A nanobody against ribosomal RNA methyltransferase H

The starting design was a nanobody that sat against a strand of its target, ribosomal RNA large subunit methyltransferase H from Bacteroidota. Its CDR3 paired with the target backbone, while CDR1 and CDR2 reached the same strand and nearby helices. All structures and binding outcomes here were predicted by computer, and none was measured.

Target sequence: MKIILLLVGKTEFPWVRSGIELYEERLKHYVSYQRIEIQELKATSSLTRQQIKEREGDAIMKYLKPNDELILMDERGEEFTSERFASQIEKKSIHGTKNVVFAIGGAYGFSDDIYKRANEKISLSKMTFSHQMVRVIFLEQLYRAYTIIKGEPYHHK

Starting nanobody: QVQLVESGGGSVQAGGSLRLSCAASGKTSQIQLMGWFRQAPGKEREGVAALDTVIGDTYYADSVKGRFTVSLDNAKNTVYLQMNSLKPEDTALYYCAAVNYIPFDNLDPDNYDYWGQGTQVTVSA

Here is the predicted structure of the unmutated complex.
């Protein structure tokens, strides 16, 4: 199984980049992993927020194969404990899922076409985090999930 | 850090061919887009071709479509520009560039973070 983290907006801050790289380096020991960053658009006199969501959505769709599982990071998504998140990832691997794509959207959210394409939605917390910080938090949680699956000591210390 | 080194420039008569190479080193696994740019004397740097390293899509300026082909050798971390049917107006300093994200305008030099030193291409009439 391969995991793809698909991000709208580049990683902007050095501390965020360092945090991402730390957990990505650890993840490579457990799973085939790739990060894709797509340019975020800003509203202008010639681009509305809806047009931006649609353009970003079209760009996201280029990186999706028909059988990819698309999971959106969305405030309306299901919240999990670390143990339950690990269980869900392991279940997908056992069922032979080839690619799992986790997407973090831009400032204006996802297009309707992306919501129609999505298989699932998840939320890390009821609290709001910046899109930059969410990248690091998500990757730490993904790494934690793999330590739980493999029975390693990181979780519970 | 990514370092880019171009090679393969030279002089050729109109109608001829050249192949440019760009060897990437450093943190190359983060590169998501590679491009070729050119700058003729007294002109601004312009996009020529680009390659998406994730999905393999290629993009070309209208002035070079059908004549130039961009390709990637992942094993060597090397992007190529095969230039056929060369014209005097193709004379320029050619640059390789790279960036760690996917911009909407992949032929805009302002969207690229890493640059090579350039290789001269001269096409005589």

Numbering runs sequentially along each chain and follows no antibody scheme. The nanobody's Ile102 made backbone hydrogen bonds with target Glu37 and Gln39, flanked by the rings of Tyr101 and Phe104. In CDR2, Asp52, Val54 and Ile55 gathered around target Tyr63. Each candidate was made by mutating the best nanobody so far, the parent, and was compared with it.

The first candidate carried Gln32Leu in CDR1, where the glutamine had hydrogen-bonded to the backbone of target Arg35 and Glu37 and rested on target Ile36. The mutation was expected to make little difference and was not kept. Leucine retained only the Ile36 contact. Elsewhere, Ile102 gained contact with target Ile38, and Lys27 lost a salt bridge to target Glu21. Hydrophobic packing may have offset the lost polar bonds.

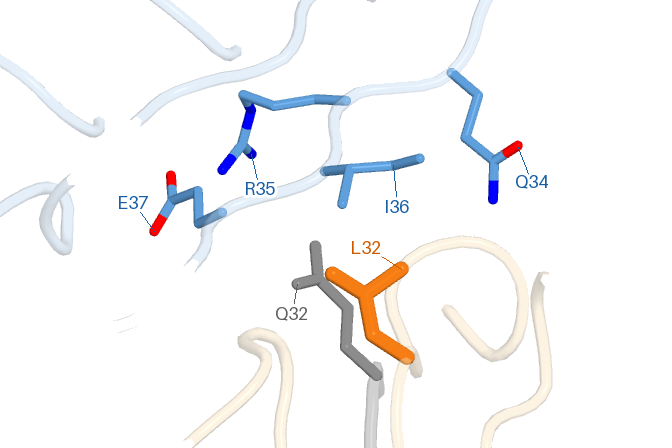
Gln32Leu, with the old side chain in gray, the new one in orange, and target Gln34, Arg35, Ile36 and Glu37 in blue. Each close-up shows one of several predicted models, with close polar atoms joined by dashes; some don't hold up in repeat predictions, and the text doesn't count them.

Gln32Glu exchanged the same strand-binding amide for a carboxylate. This was expected to hurt badly, and the nanobody could not be placed reliably. Charged glutamate cannot donate hydrogen bonds to backbone carbonyls, and target Glu37 may also have repelled it.

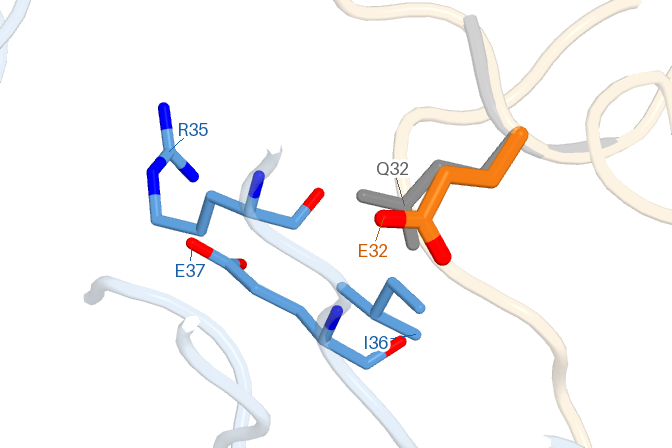
Gln32Glu laid onto the parent's pose, near target Arg35, Ile36 and Glu37.

Ile55His changed a CDR2 residue that leaned on target Tyr63. It was expected to hurt severely. No dependable pose emerged, but a polar imidazole may have been a poor substitute for an aliphatic group against that ring.

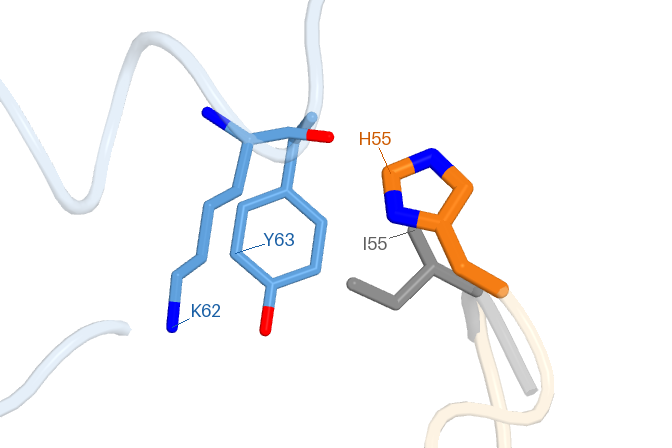
Ile55His overlaid on the parent's pose, with target Lys62 and Tyr63.

Gln32Tyr/Asn100Asp replaced the strand-binding glutamine along with a CDR3 asparagine that only grazed target Glu37. The pair was expected to hurt. Tyr32 lay against target Gln34 and Arg35 and bonded to the latter's backbone, but lacked the contacts with target Ile36 and Glu37. Asp100 found no steady partner. Either the lost contacts or an acid near target Glu37 could have been responsible.

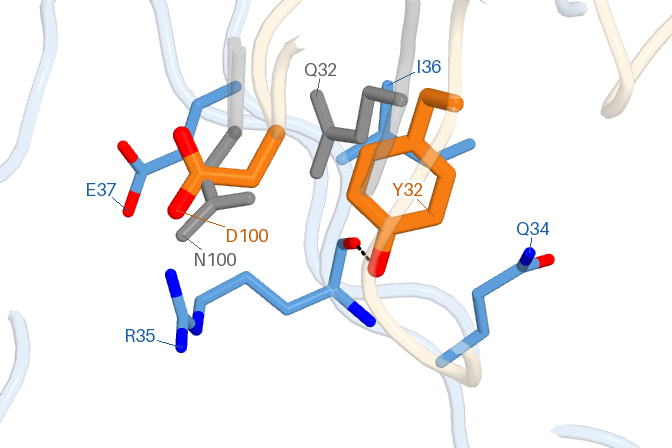
Gln32Tyr/Asn100Asp beside target Gln34, Arg35, Ile36 and Glu37.

Next came Val54Met/Phe104Tyr. The valine had touched target Ile36 and Tyr63, while the phenylalanine lay between target loop residues Gln39 and Leu41 and helix residues Arg55, Glu56 and Ala59. Together the mutations were expected to hurt. Met54 traded target Tyr63 for Gln34, and Asp52 also stopped packing against that tyrosine. Tyr104 added a hydrogen bond to the target's Gln39 backbone and touched Glu40, but left the helix. Both sites thus gave up helix contacts, a plausible cost that could not be assigned to one alone.

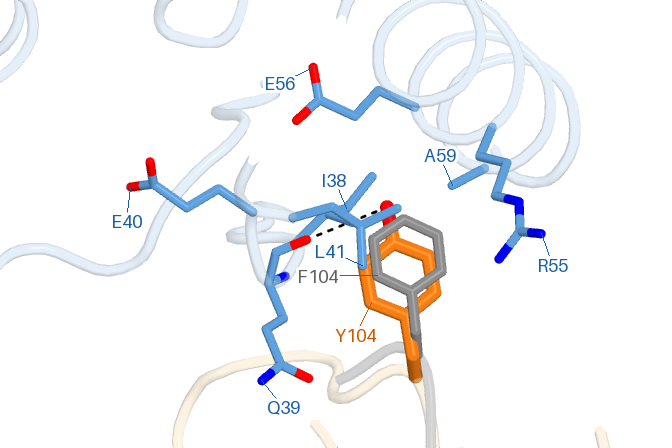
Phe104Tyr among target Gln39, Glu40, Leu41, Arg55, Glu56 and Ala59.

Pro103Val altered a CDR3 proline that just brushed target Gln39. The mutation was expected to help, and this candidate became the parent. Valine packed against Gln39, and its neighbors Ile102 and Phe104 both gained contact with target Ile38. Valine favors an extended backbone, so replacing the constrained proline may have let the loop settle along the strand.

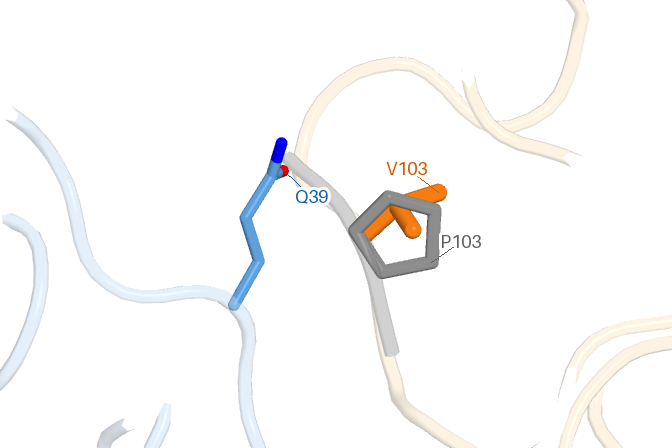
Pro103Val next to target Gln39.

Gln32Val/Ile102Asp removed the glutamine's hydrogen-bonding group and changed the isoleucine that now lay on target Ile38 and Tyr63. It was expected to hurt greatly. The pose shifted, Val32 lost the strand, and the nanobody's Tyr59 lost a hydrogen bond to target Lys62. Asp102 kept the backbone pairing and even added a salt bridge to Lys62 and a hydrogen bond to Tyr63. Those bonds may not have repaid the cost of stripping water from a carboxylate, though Val32 could also have been at fault.

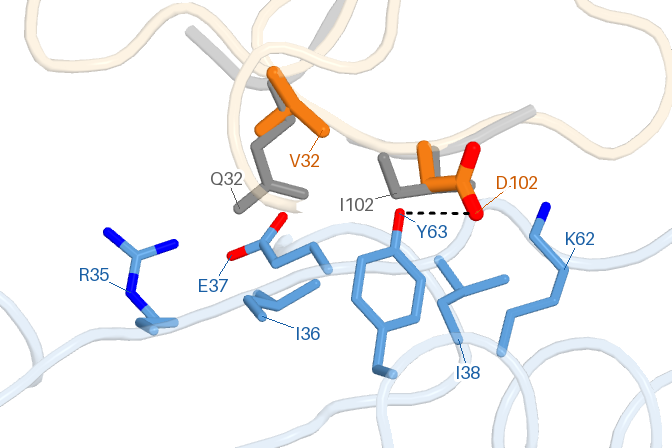
Gln32Val/Ile102Asp with target Ile36, Glu37, Ile38, Lys62 and Tyr63.

In Gln32Leu/Phe104Trp, the glutamine on the strand changed together with the ring that spanned the target's loop and helix. This combination was expected to help and was carried forward. Leu32 rested on target Ile36. Trp104 added a hydrogen bond to the target's Gln39 backbone while still reaching Leu41, Arg55 and Ala59. Tyr101 gained a bond to the backbone of target Lys10 and contact with Ile38, although Val103 eased off Gln39. Since Gln32Leu alone had been neutral on the earlier parent, tryptophan was the likelier contributor.

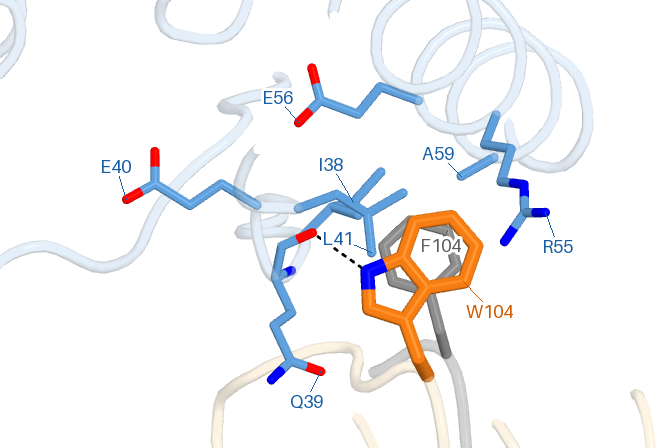
Phe104Trp among target Gln39, Leu41, Arg55 and Ala59.

Tyr101Asn/Ile102Tyr changed the middle of CDR3. Tyr101 had covered target Gly9, Lys10, Glu37, Ile38 and Gln39, and Ile102 had lain on target Ile38 and Tyr63. The expectation was that this would hurt badly, and no trustworthy pose was found. Asparagine may have been too small for one site, or tyrosine too bulky for the other.

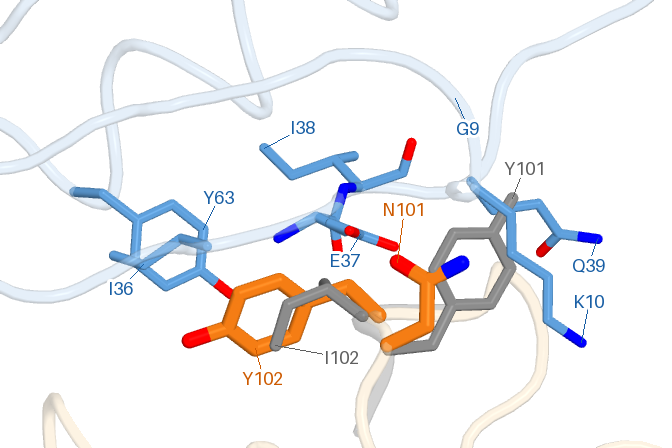
Tyr101Asn/Ile102Tyr laid onto the parent's pose, with target Lys10, Glu37, Ile38, Gln39 and Tyr63.

Tyr101Asp/Ile102Val shrank both of those side chains along the strand. It too was expected to hurt severely, leaving the nanobody without a reliable position. Valine removes only one carbon, so swapping a ring for an acid beside target Glu37 seemed the greater insult, but the two were not separated.

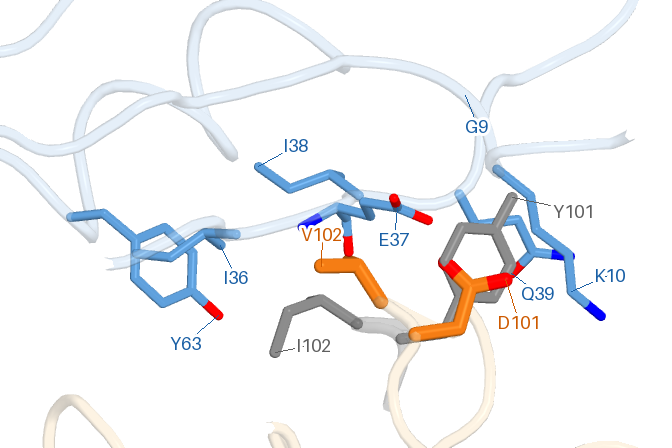
Tyr101Asp/Ile102Val overlaid on the parent's pose, with target Lys10, Glu37, Ile38, Gln39 and Tyr63.

Asp52Asn/Ile102Ser altered two partners of target Tyr63, the aspartate that hydrogen-bonded to it and the isoleucine that packed against it. These mutations were expected to hurt a great deal. Both new residues hydrogen-bonded to Tyr63 and the backbone pairing survived, but neither packed against the ring. Val54 also lost target Ile36, and Tyr101 lost its bond to target Lys10. Polar bonds apparently could not replace close packing here.

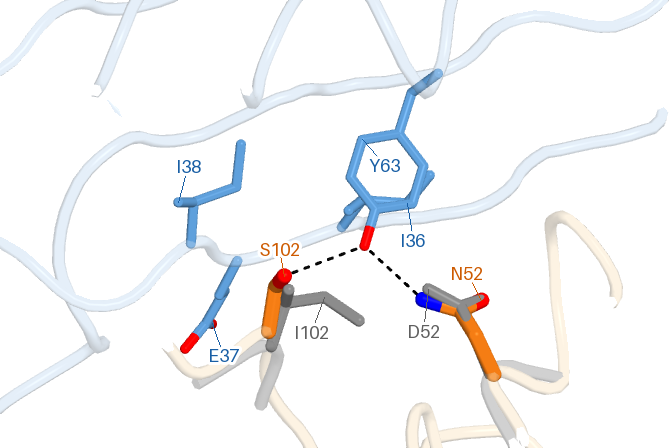
Asp52Asn/Ile102Ser near target Ile36, Glu37, Ile38 and Tyr63.

Ser29Asp/Trp104Tyr involved a CDR1 serine that scarcely reached target Lys28 and the tryptophan between the target's loop and helix. The pair was expected to help, giving a new parent. Asp29 formed a salt bridge with Lys28. Tyr104 held target Gln39, Leu41 and Ala59 but lost Arg55 and the extra hydrogen bond. The charge pair was a plausible source of the gain, although neither mutation was tried alone.

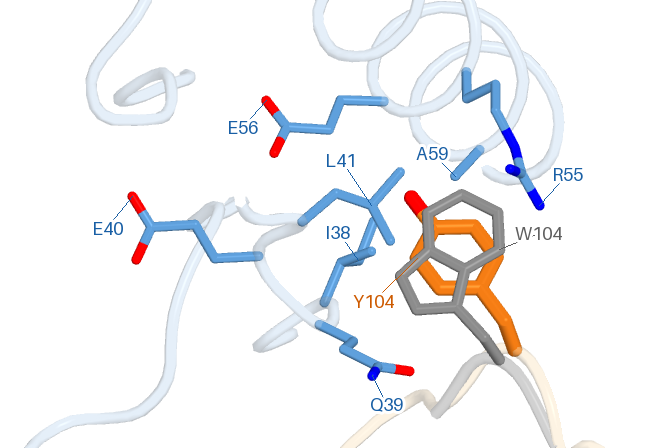
Trp104Tyr among target Gln39, Leu41, Arg55 and Ala59.

Tyr101Asp/Tyr104Phe replaced the ring over target Lys10 and the strand, and took the hydroxyl off the ring beside target Leu41. This was expected to hurt heavily, and the complex could not be modelled with confidence. The result echoed the earlier Asp101 candidate, suggesting that losing Tyr101 mattered, without clearing Phe104.

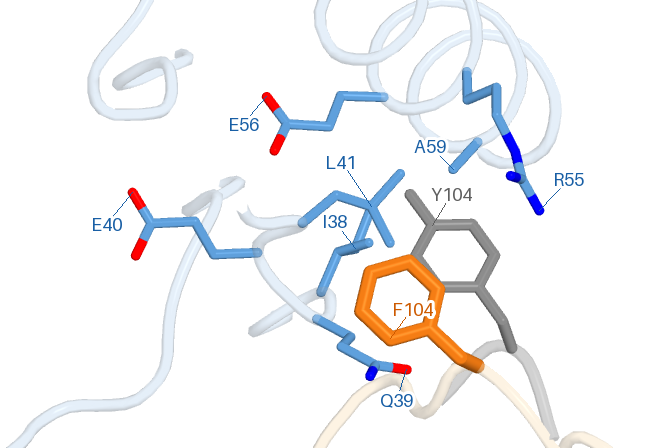
Tyr104Phe laid onto the parent's pose, near target Gln39, Leu41 and Ala59.

Leu32Phe/Tyr101His enlarged the residue on target Ile36 and put a smaller ring where tyrosine had stretched from target Gly9 and Lys10 to the strand. The candidate was expected to hurt binding substantially. Phe32 still touched Ile36, but Val54 no longer did. His101 lost target Gly9, Ile38 and the Lys10 backbone bond, perhaps because its reach was too short. New hydrogen bonds from Tyr59 to target Lys62 and from Asn111 to target Gln39 evidently did not compensate.

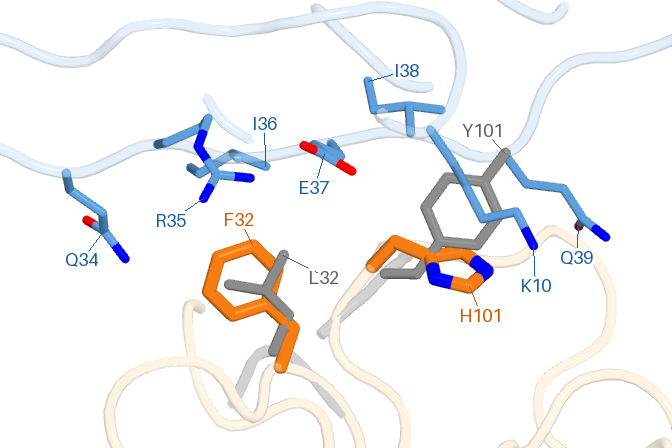
Leu32Phe/Tyr101His with target Lys10, Ile36, Glu37, Ile38 and Gln39.

Gln30His/Tyr101Glu changed that same broadly packed tyrosine and a CDR1 glutamine that skimmed target Arg35. It was expected to hurt. His30 made only glancing contacts, and Glu101 kept just target Lys10 and Gln39. The missing aromatic surface was a likely cause, though the contacts did not explain why the penalty was milder than with other replacements of Tyr101.

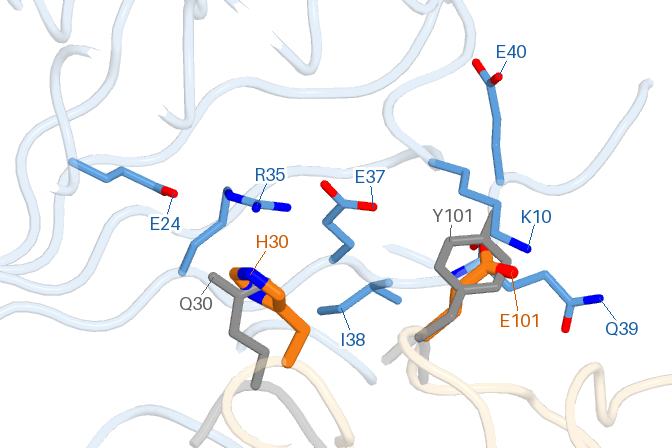
Gln30His/Tyr101Glu with target Lys10, Glu24, Arg35, Glu37 and Gln39.

Val103Pro/Tyr104Phe restored two starting residues. Valine by now only brushed target Gln39, while the tyrosine touched target Gln39, Leu41 and Ala59. The reversal was expected to hurt greatly. Phe104 did not reach Ala59, and the unchanged Tyr101 lost target Gly9, Ile38 and its bond to Lys10. Pro103 still grazed Gln39, so any harm it did probably came through the shape of the loop.

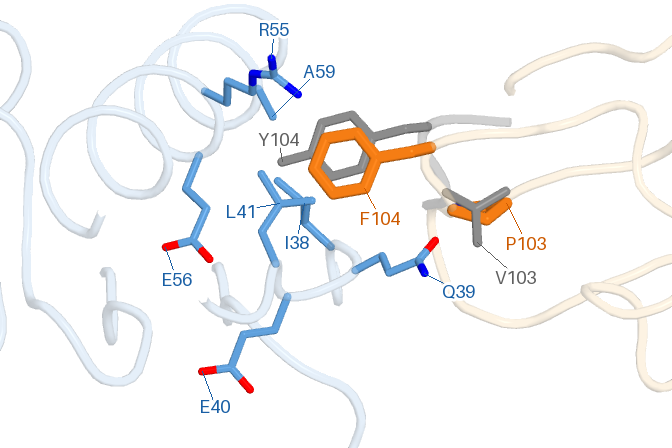
Val103Pro/Tyr104Phe beside target Ile38, Gln39, Leu41 and Ala59.

Tyr101Asn/Tyr104Ile removed both flanking rings, one from beside target Lys10 and the other from beside target Leu41. This was expected to hurt badly. Asn101 touched target Lys10 and Glu37 and hydrogen-bonded to Gln39, but covered less of the target. Ile104 kept target Leu41 and Ala59 while losing Gln39, including the backbone bond, and Val54 lost target Ile36. The smaller side chains probably could not span these sites.

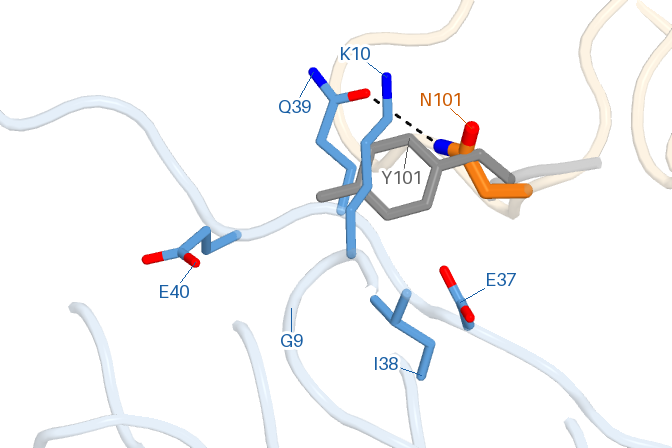
Tyr101Asn near target Gly9, Lys10, Glu37, Ile38 and Gln39.

The best design overall carried Ser29Asp/Gln32Leu/Pro103Val/Phe104Tyr. It was predicted to be a far better binder than the starting nanobody, and its interface was modelled with confidence.

Final nanobody: QVQLVESGGGSVQAGGSLRLSCAASGKTDQILLMGWFRQAPGKEREGVAALDTVIGDTYYADSVKGRFTVSLDNAKNTVYLQMNSLKPEDTALYYCAAVNYIVYDNLDPDNYDYWGQGTQVTVSA

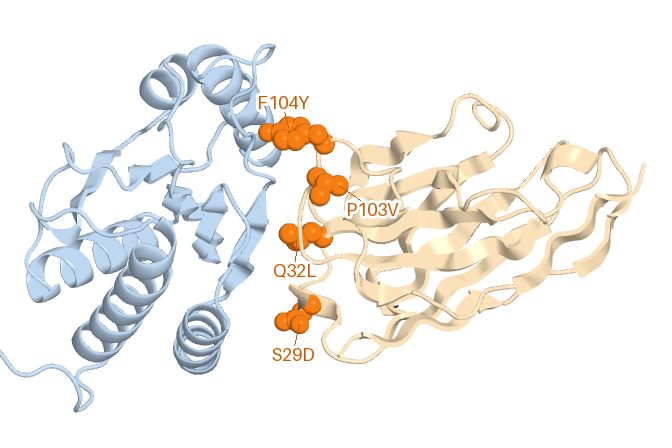
The final complex, with the target in pale blue, the nanobody in pale orange, and side chains that differ from the start as orange spheres.

Taken together, the predictions favored a binder whose CDR3 paired with the backbone of target Glu37 and Gln39 and surrounded that pairing with close packing. This meant tyrosine at 101, reaching target Gly9 and Lys10, and hydrophobic isoleucine at 102, against target Ile38 and Tyr63. Every candidate that replaced either fared worse, although each also carried a second mutation. Valine was preferred to proline at 103. Position 104 suited an aromatic ring touching both the target's Gln39 loop and the helix at Ala59, as tryptophan and tyrosine did in the improved designs.

Around that core, the favored designs kept Asp52, Val54 and Ile55 on target Tyr63 and had leucine or glutamine at 32 over target Ile36, and the best placed an acid at 29 opposite target Lys28. The predictions argued against glutamate at 32, histidine at 55, smaller or acidic residues at 101 and polar residues at 102, even where the replacement offered a new hydrogen bond or salt bridge.